Side-chain edits to a minibinder against a Cellvibrionales lipoprotein

A loop leucine, flanked by asparagine and alanine, stands out in a largely polar site on the target, a putative lipoprotein from Cellvibrionales. The binder is a 63-residue miniprotein. All structures and binding outcomes here are predictions, with no measurements behind them.

Target sequence: MRKHRAITMLLAAISWSCSSQLHADCLAPDAVLKLDATYEEALRIGDVKLLDSLLAPEYSWVHNLASLTEDKTGLLARLQKPGEIPKARRSHDIRSHRLGDTVVLQGLSSVEKWNPDGKTYRTSRYQFMRTYVRVGETCQLLGVQTMKVWSSDGQ

Starting binder: MKKKSKYKFVEVTPTIEVKDKSDLLDWIIFNSDDDPSSKILSMERLSKNKIRVRLKIRKLVPA

The two are predicted to dock like this:
Amino acid sequence: MRKHRAITMLLAAISWSCSSQLHADCLAPDAVLKLDATYEEALRIGDVKLLDSLLAPEYSWVHNLASLTEDKTGLLARLQKPGEIPKARRSHDIRSHRLGDTVVLQGLSSVEKWNPDGKTYRTSRYQFMRTYVRVGETCQLLGVQTMKVWSSDGQ
Amino acid sequence: MKKKSKYKFVEVTPTIEVKDKSDLLDWIIFNSDDDPSSKILSMERLSKNKIRVRLKIRKLVPA
Repeated sequence: MRKHRAITMLLAAISWSCSSQLHADCLAPDAVLKLDATYEEALRIGDVKLLDSLLAPEYSWVHNLASLTEDKTGLLARLQKPGEIPKARRSHDIRSHRLGDTVVLQGLSSVEKWNPDGKTYRTSRYQFMRTYVRVGETCQLLGVQTMKVWSSDGQ
Repeated sequence: MKKKSKYKFVEVTPTIEVKDKSDLLDWIIFNSDDDPSSKILSMERLSKNKIRVRLKIRKLVPA
């Protein structure tokens, strides 16, 4: 009667090294902040082509009025209409929360709008939540909620 | 930083009729100068394609 010998250690090592394939992580902290800055600028200038590539098909924005939502089609159509281009849009004071293929950004968005004189402006600041999801090799913005927290007009 | 402006906000409370919530959002964005600070005071569906909405909005006017 002869004993059997198992070579279990070699199989375990091989299985560990098979999981080491690396791809650029579009949800990495610096990458997702760049993506969010790209979103802010695209909103400011109405870059509907860039937004079409960035927004998930099921994108939804819950505006400051809690009963009002805007989907991807609605946002892109609205941004193609004639309208004012804000003087600035900037996300700042951002914190991120990650679970797997999802990052939630929470922060402040400061928006400077031109007054009718074209020389002075007013500022509104919104607290936001923005949900970014990795889908294959790309990241998409799925959901936005905003709440106005301050304005230069005392609101 | 404080700013002296040639403009002031005035509050108005219109009642409007729109097709749906998407049209309502477009209307608010076009008509409110302090968007999206507008408030819905009441909303009433009148028919399949008509919602009556009472709103509080702010308009920017000369001081």

At the start, the binder's first helix lies against target H63, L65, L68, E70, R78 and K81. The following loop meets target N64, L65, R122, Y126 and K148, while the first strand reaches target N115 to D117 and D153. Each round edits the current lead, initially this design.

Round 1 changes D to P at position 35, and predicted affinity is much higher. The aspartate in this binder loop only grazes target K113 and Y126, whereas proline rests against target L65. Binder L25 also reaches L65, though binder D26 now sits near the like-charged target E70. Proline may help by stiffening the loop and offering the leucine a nonpolar surface. This variant becomes the current lead.

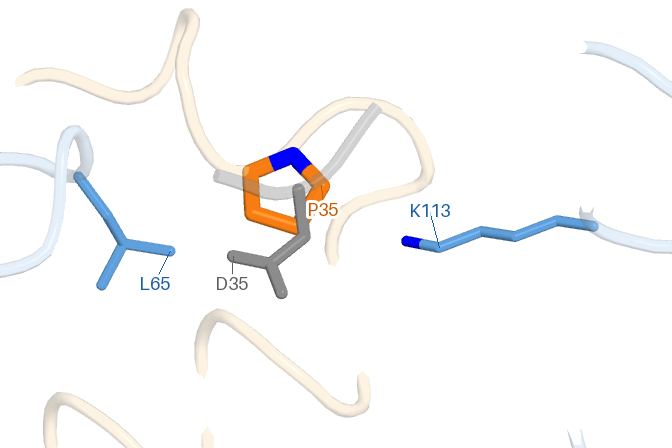
D to P at position 35, with the old side chain gray, the new one orange, and target L65 and K113 blue. Here and below, any dashes link polar atoms that lie close in one sampled model; the description keeps to bonds found in a majority of the models.

Round 2, S to Y at position 38, is predicted to be strongly deleterious. The loop serine just brushes target A66, and with tyrosine the binder cannot be placed reliably. Lack of room for the ring is a plausible cause, but no contacts are available to confirm it. Serine stays.

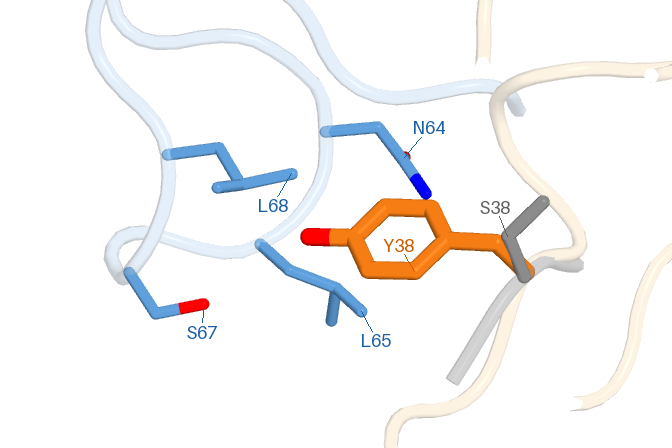
S to Y at position 38, with target N64, L65, S67 and L68.

Round 3 changes F to Y at position 9 and leaves predicted affinity about the same. Either ring on the binder's first strand lies against target D153, and tyrosine adds a hydrogen bond to it. That bond may only repay the cost of displacing water. The edit is not kept.

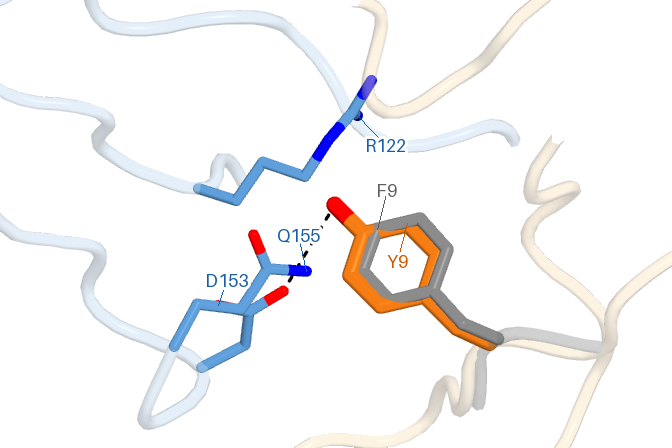
F to Y at position 9, with target R122, D153 and Q155.

In round 4, Y to V at position 7 gives much lower predicted affinity. Tyrosine on the first strand covers target N115, P116 and D117 and hydrogen bonds to the D117 backbone. Valine still touches the first two but loses D117 entirely, suggesting that it is too short to span this target loop. Tyrosine remains.

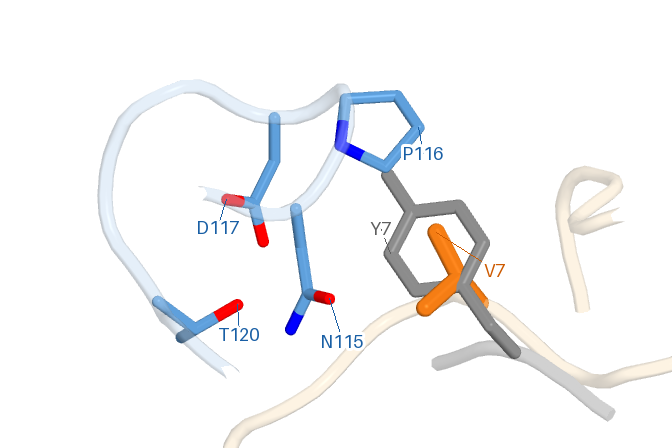
Y to V at position 7, beside target N115, P116, D117 and T120.

Round 5, P to G at position 36, is predicted to be beneficial. Proline sits against target N64, Y126 and K148, and glycine trades that packing for a backbone hydrogen bond to N64. Binder D33 gains a salt bridge with target R122, and binder L60 shifts from target P116 to N115. Glycine's flexibility may let the loop settle into better polar contacts. The current lead now carries P35 and G36.

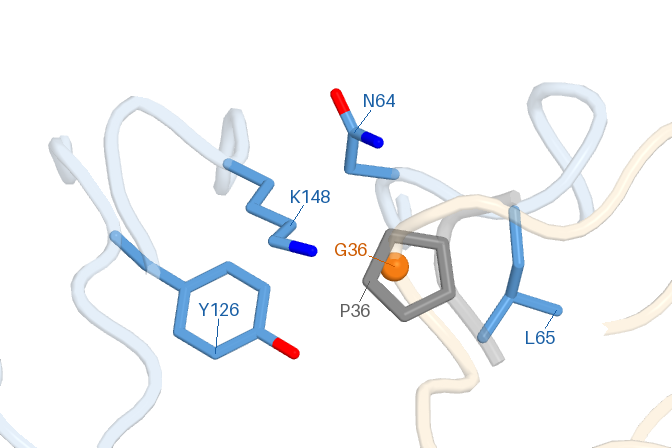
P to G at position 36, with target N64, L65, Y126 and K148.

Round 6 changes I to S at position 29, and predicted affinity is far lower. Isoleucine on the binder helix presses against target R78, which serine hardly reaches. Binder F30 also loses R78, and binder D33 loses its salt bridge with target R122. New contacts, including a hydrogen bond from binder D34 to target S124, do not compensate. The long R78 side chain seems to need a nonpolar partner here, and isoleucine stays.

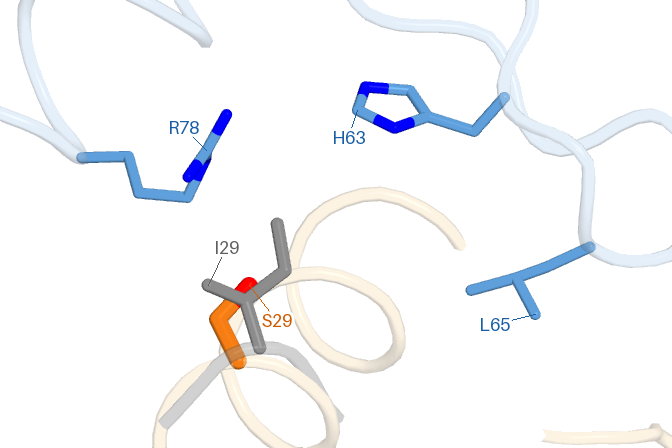
I to S at position 29, with target H63, L65 and R78.

For round 7, I to S at position 40, the prediction is deleterious. Isoleucine on the binder's third strand touches target A66, while serine holds no lasting contact. Losing this small hydrophobic patch probably explains the decline. The current lead is unchanged.

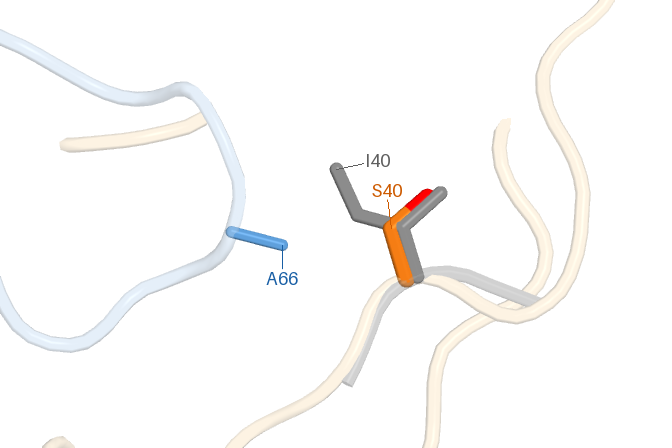
I to S at position 40, beside target A66.

Round 8 changes F to R at position 30 and is predicted to be neutral. Phenylalanine on the helix leans on target R78 and K81. Arginine keeps K81, gives up R78 and hydrogen bonds to the backbone of target P82. Elsewhere, binder F9 gains target R122 and S152, and binder D34 bonds to target S151. The gains and losses appear to cancel, and phenylalanine is retained.

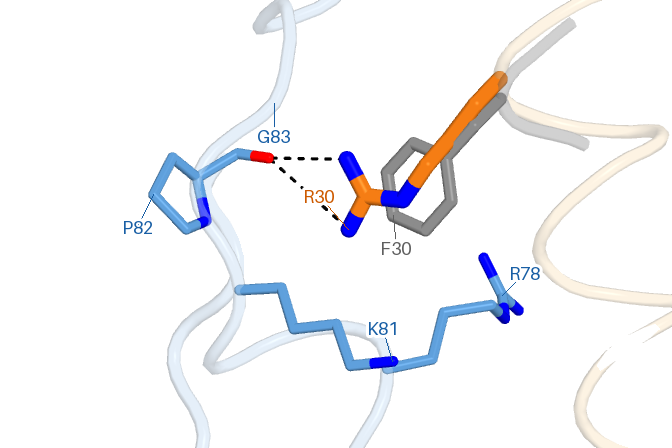
F to R at position 30, with target R78, K81, P82 and G83.

With F to M at position 9 in round 9, predicted affinity holds steady. Methionine lies against target D153 as phenylalanine does, and binder L60 regains target P116. Together with the tyrosine result, this suggests that several large side chains serve here, aromatic or not. The current lead stands.

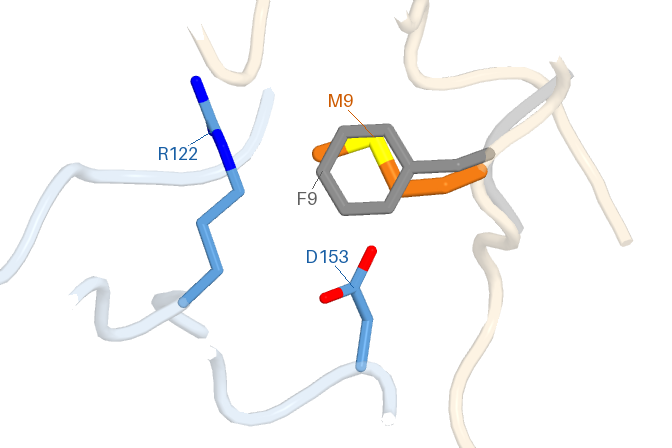
F to M at position 9, beside target R122 and D153.

Round 10, I to V at position 40, is predicted to be neutral. Valine preserves the contact with target A66, although binder L60 loses target N115. The contrast with serine suggests that nonpolar character matters more than the extra carbon. The edit is not carried forward.

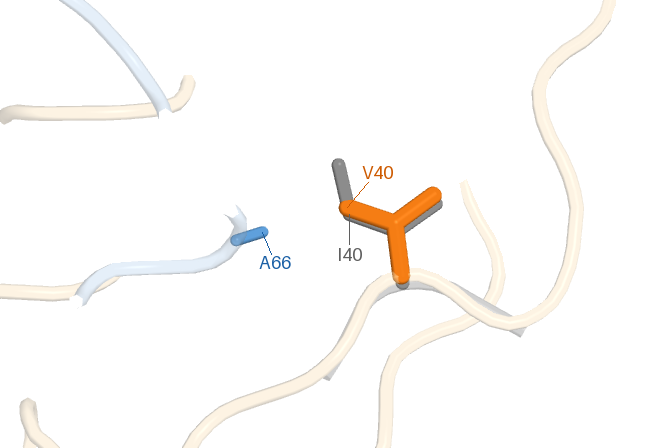
I to V at position 40, beside target A66.

Round 11 changes L to A at position 24, a strongly deleterious edit by prediction. Leucine on the binder helix meets target L68, and the alanine variant yields no dependable model of the complex. Trimming the side chain may remove a hydrophobic anchor or loosen the binder's own fold. Leucine stays.

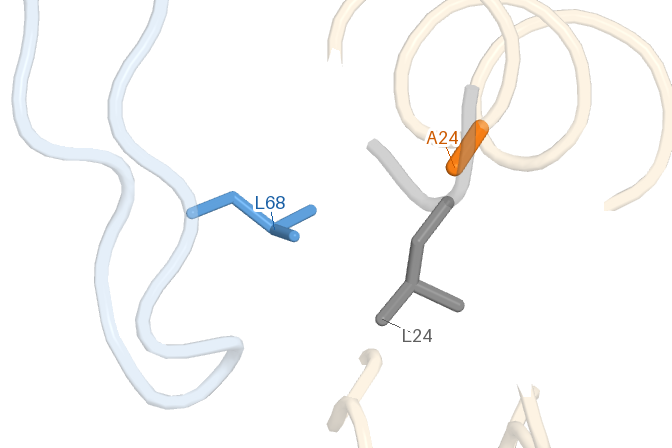
L to A at position 24, beside target L68.

In round 12, S to Q at position 22 gives higher predicted affinity. Serine makes no consistent contact from this helix position. Glutamine hydrogen bonds to target E70 and nestles against both E70 and target G74. Its length probably bridges the gap, and its neutral amide can donate to a carboxylate. Q22 joins P35 and G36 in the current lead.

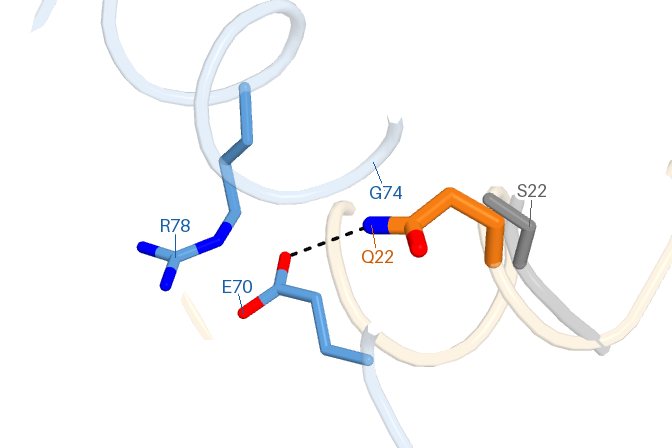
S to Q at position 22, with target E70, G74 and R78.

Round 13, S to K at position 5, leaves predicted affinity essentially level. The loop serine has no stable target partner, while lysine reaches target D153 and forms a salt bridge. Ordering a flexible side chain and stripping water from both charges may offset the attraction. Serine is kept.

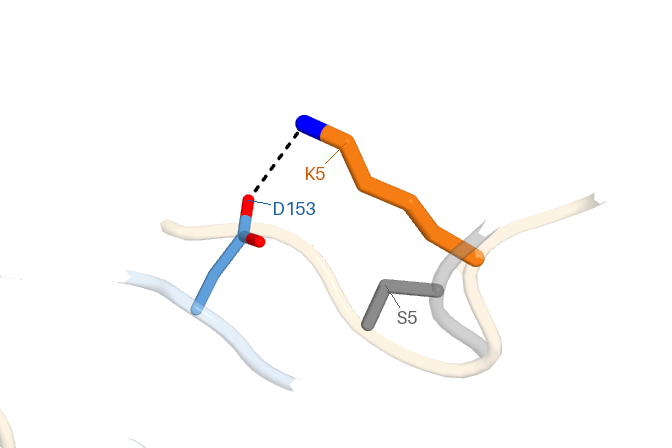
S to K at position 5, beside target D153.

Round 14 changes Y to W at position 7, with a neutral predicted effect. Tryptophan covers target N115, P116 and D117 just as tyrosine does, and it also hydrogen bonds to D117. Unlike valine, either large ring seems able to span the loop. The current lead keeps tyrosine.

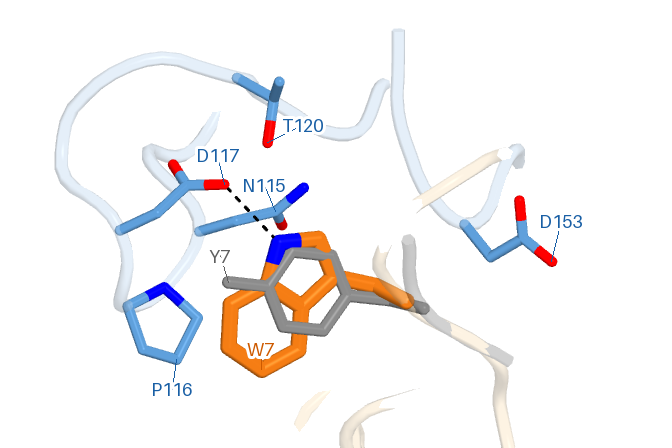
Y to W at position 7, with target N115, P116, D117, T120 and D153.

After I to M at position 40 in round 15, predicted affinity is about unchanged. In the current lead, isoleucine touches target A66 and L68. Methionine keeps only A66, and binder D34 gains a hydrogen bond to target S124. As with valine, a nonpolar contact with A66 appears sufficient. Isoleucine remains.

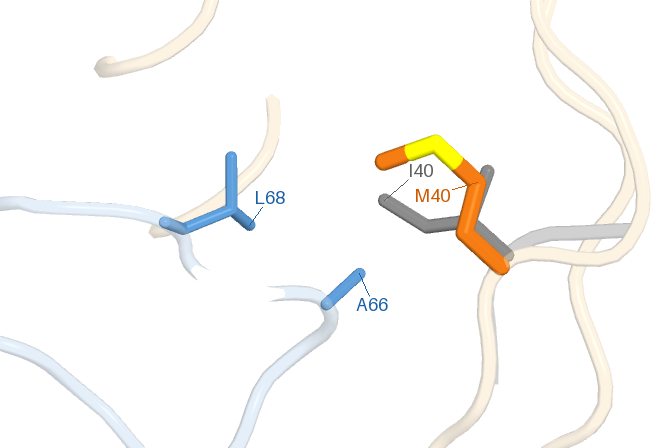
I to M at position 40, with target A66 and L68.

Round 16, K to H at position 6, is predicted to be neutral. The loop lysine forms a salt bridge with target D117, and histidine makes no persistent contact. This charge pair apparently contributes little, perhaps because water competes for both partners. The edit is set aside.

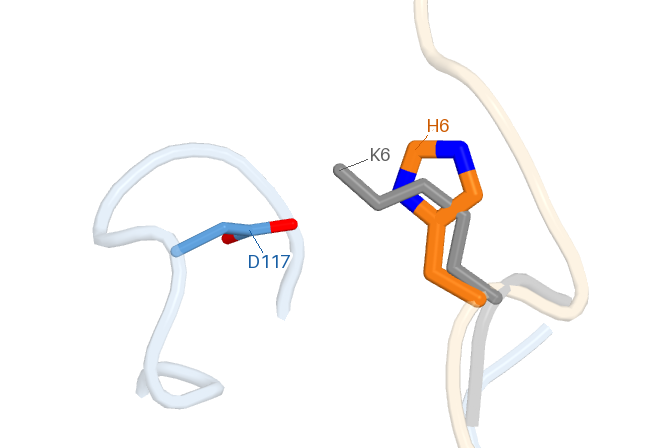
K to H at position 6, beside target D117.

Round 17 changes P to W at position 35, and predicted affinity is much lower. Proline now only skims target L65 and K113, and the tryptophan variant has no reliable placement. Such light contacts do not explain so large a drop, so loop shape or crowding may be responsible. Proline stays.

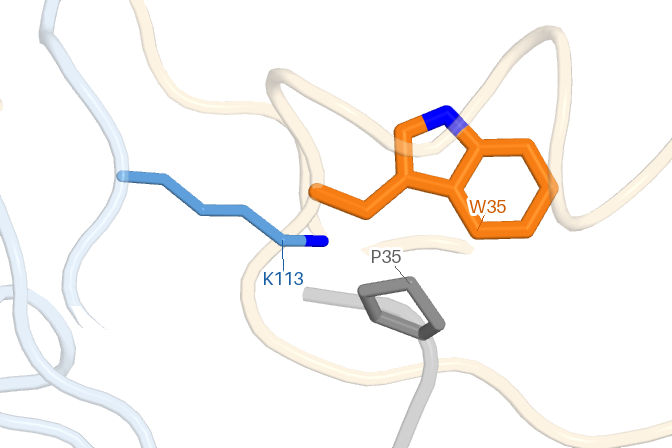
P to W at position 35, laid onto the earlier design's pose, with target K113.

The best design of the series combines S to Q at position 22, D to P at position 35 and P to G at position 36. Its predicted affinity is much higher than that of the start, and its interface is modelled with confidence.

Final binder: MKKKSKYKFVEVTPTIEVKDKQDLLDWIIFNSDDPGSSKILSMERLSKNKIRVRLKIRKLVPA

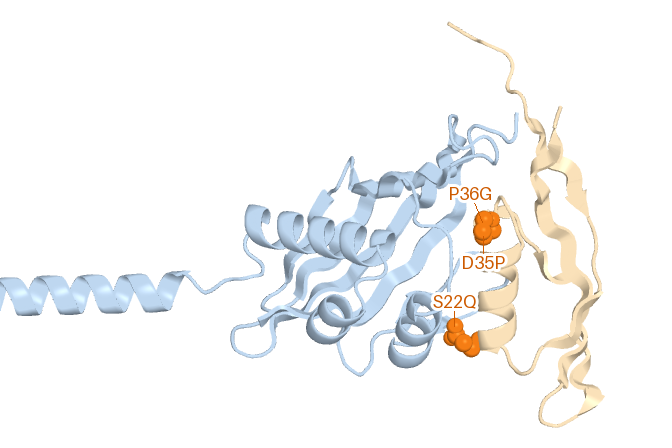
The whole final complex, with the target pale blue, the binder pale orange and side chains that differ from the start as orange spheres.

Against this target, the predictions favor a binder helix with substantial nonpolar side chains, L24 on target L68 and I29 on target R78, plus Q22 reaching target E70. Binder L25 and I28 extend that face but are untested. The binder loop does best with proline at 35, glycine at 36 bonding to target N64, and the small serine at 38. Binder D33 and D34, also untested, pair with target R122 and K148. On the binder strands, position 7 favors a large aromatic that can hydrogen bond to target D117, and position 40 a nonpolar side chain against target A66.

Binder positions 5, 6, 9 and 30 tolerate the edits tried, and added salt bridges or hydrogen bonds there bring no clear predicted gain. The predictions argue against small replacements at 7, 24 and 29, serine at 40, and bulky aromatic rings at 35 or 38.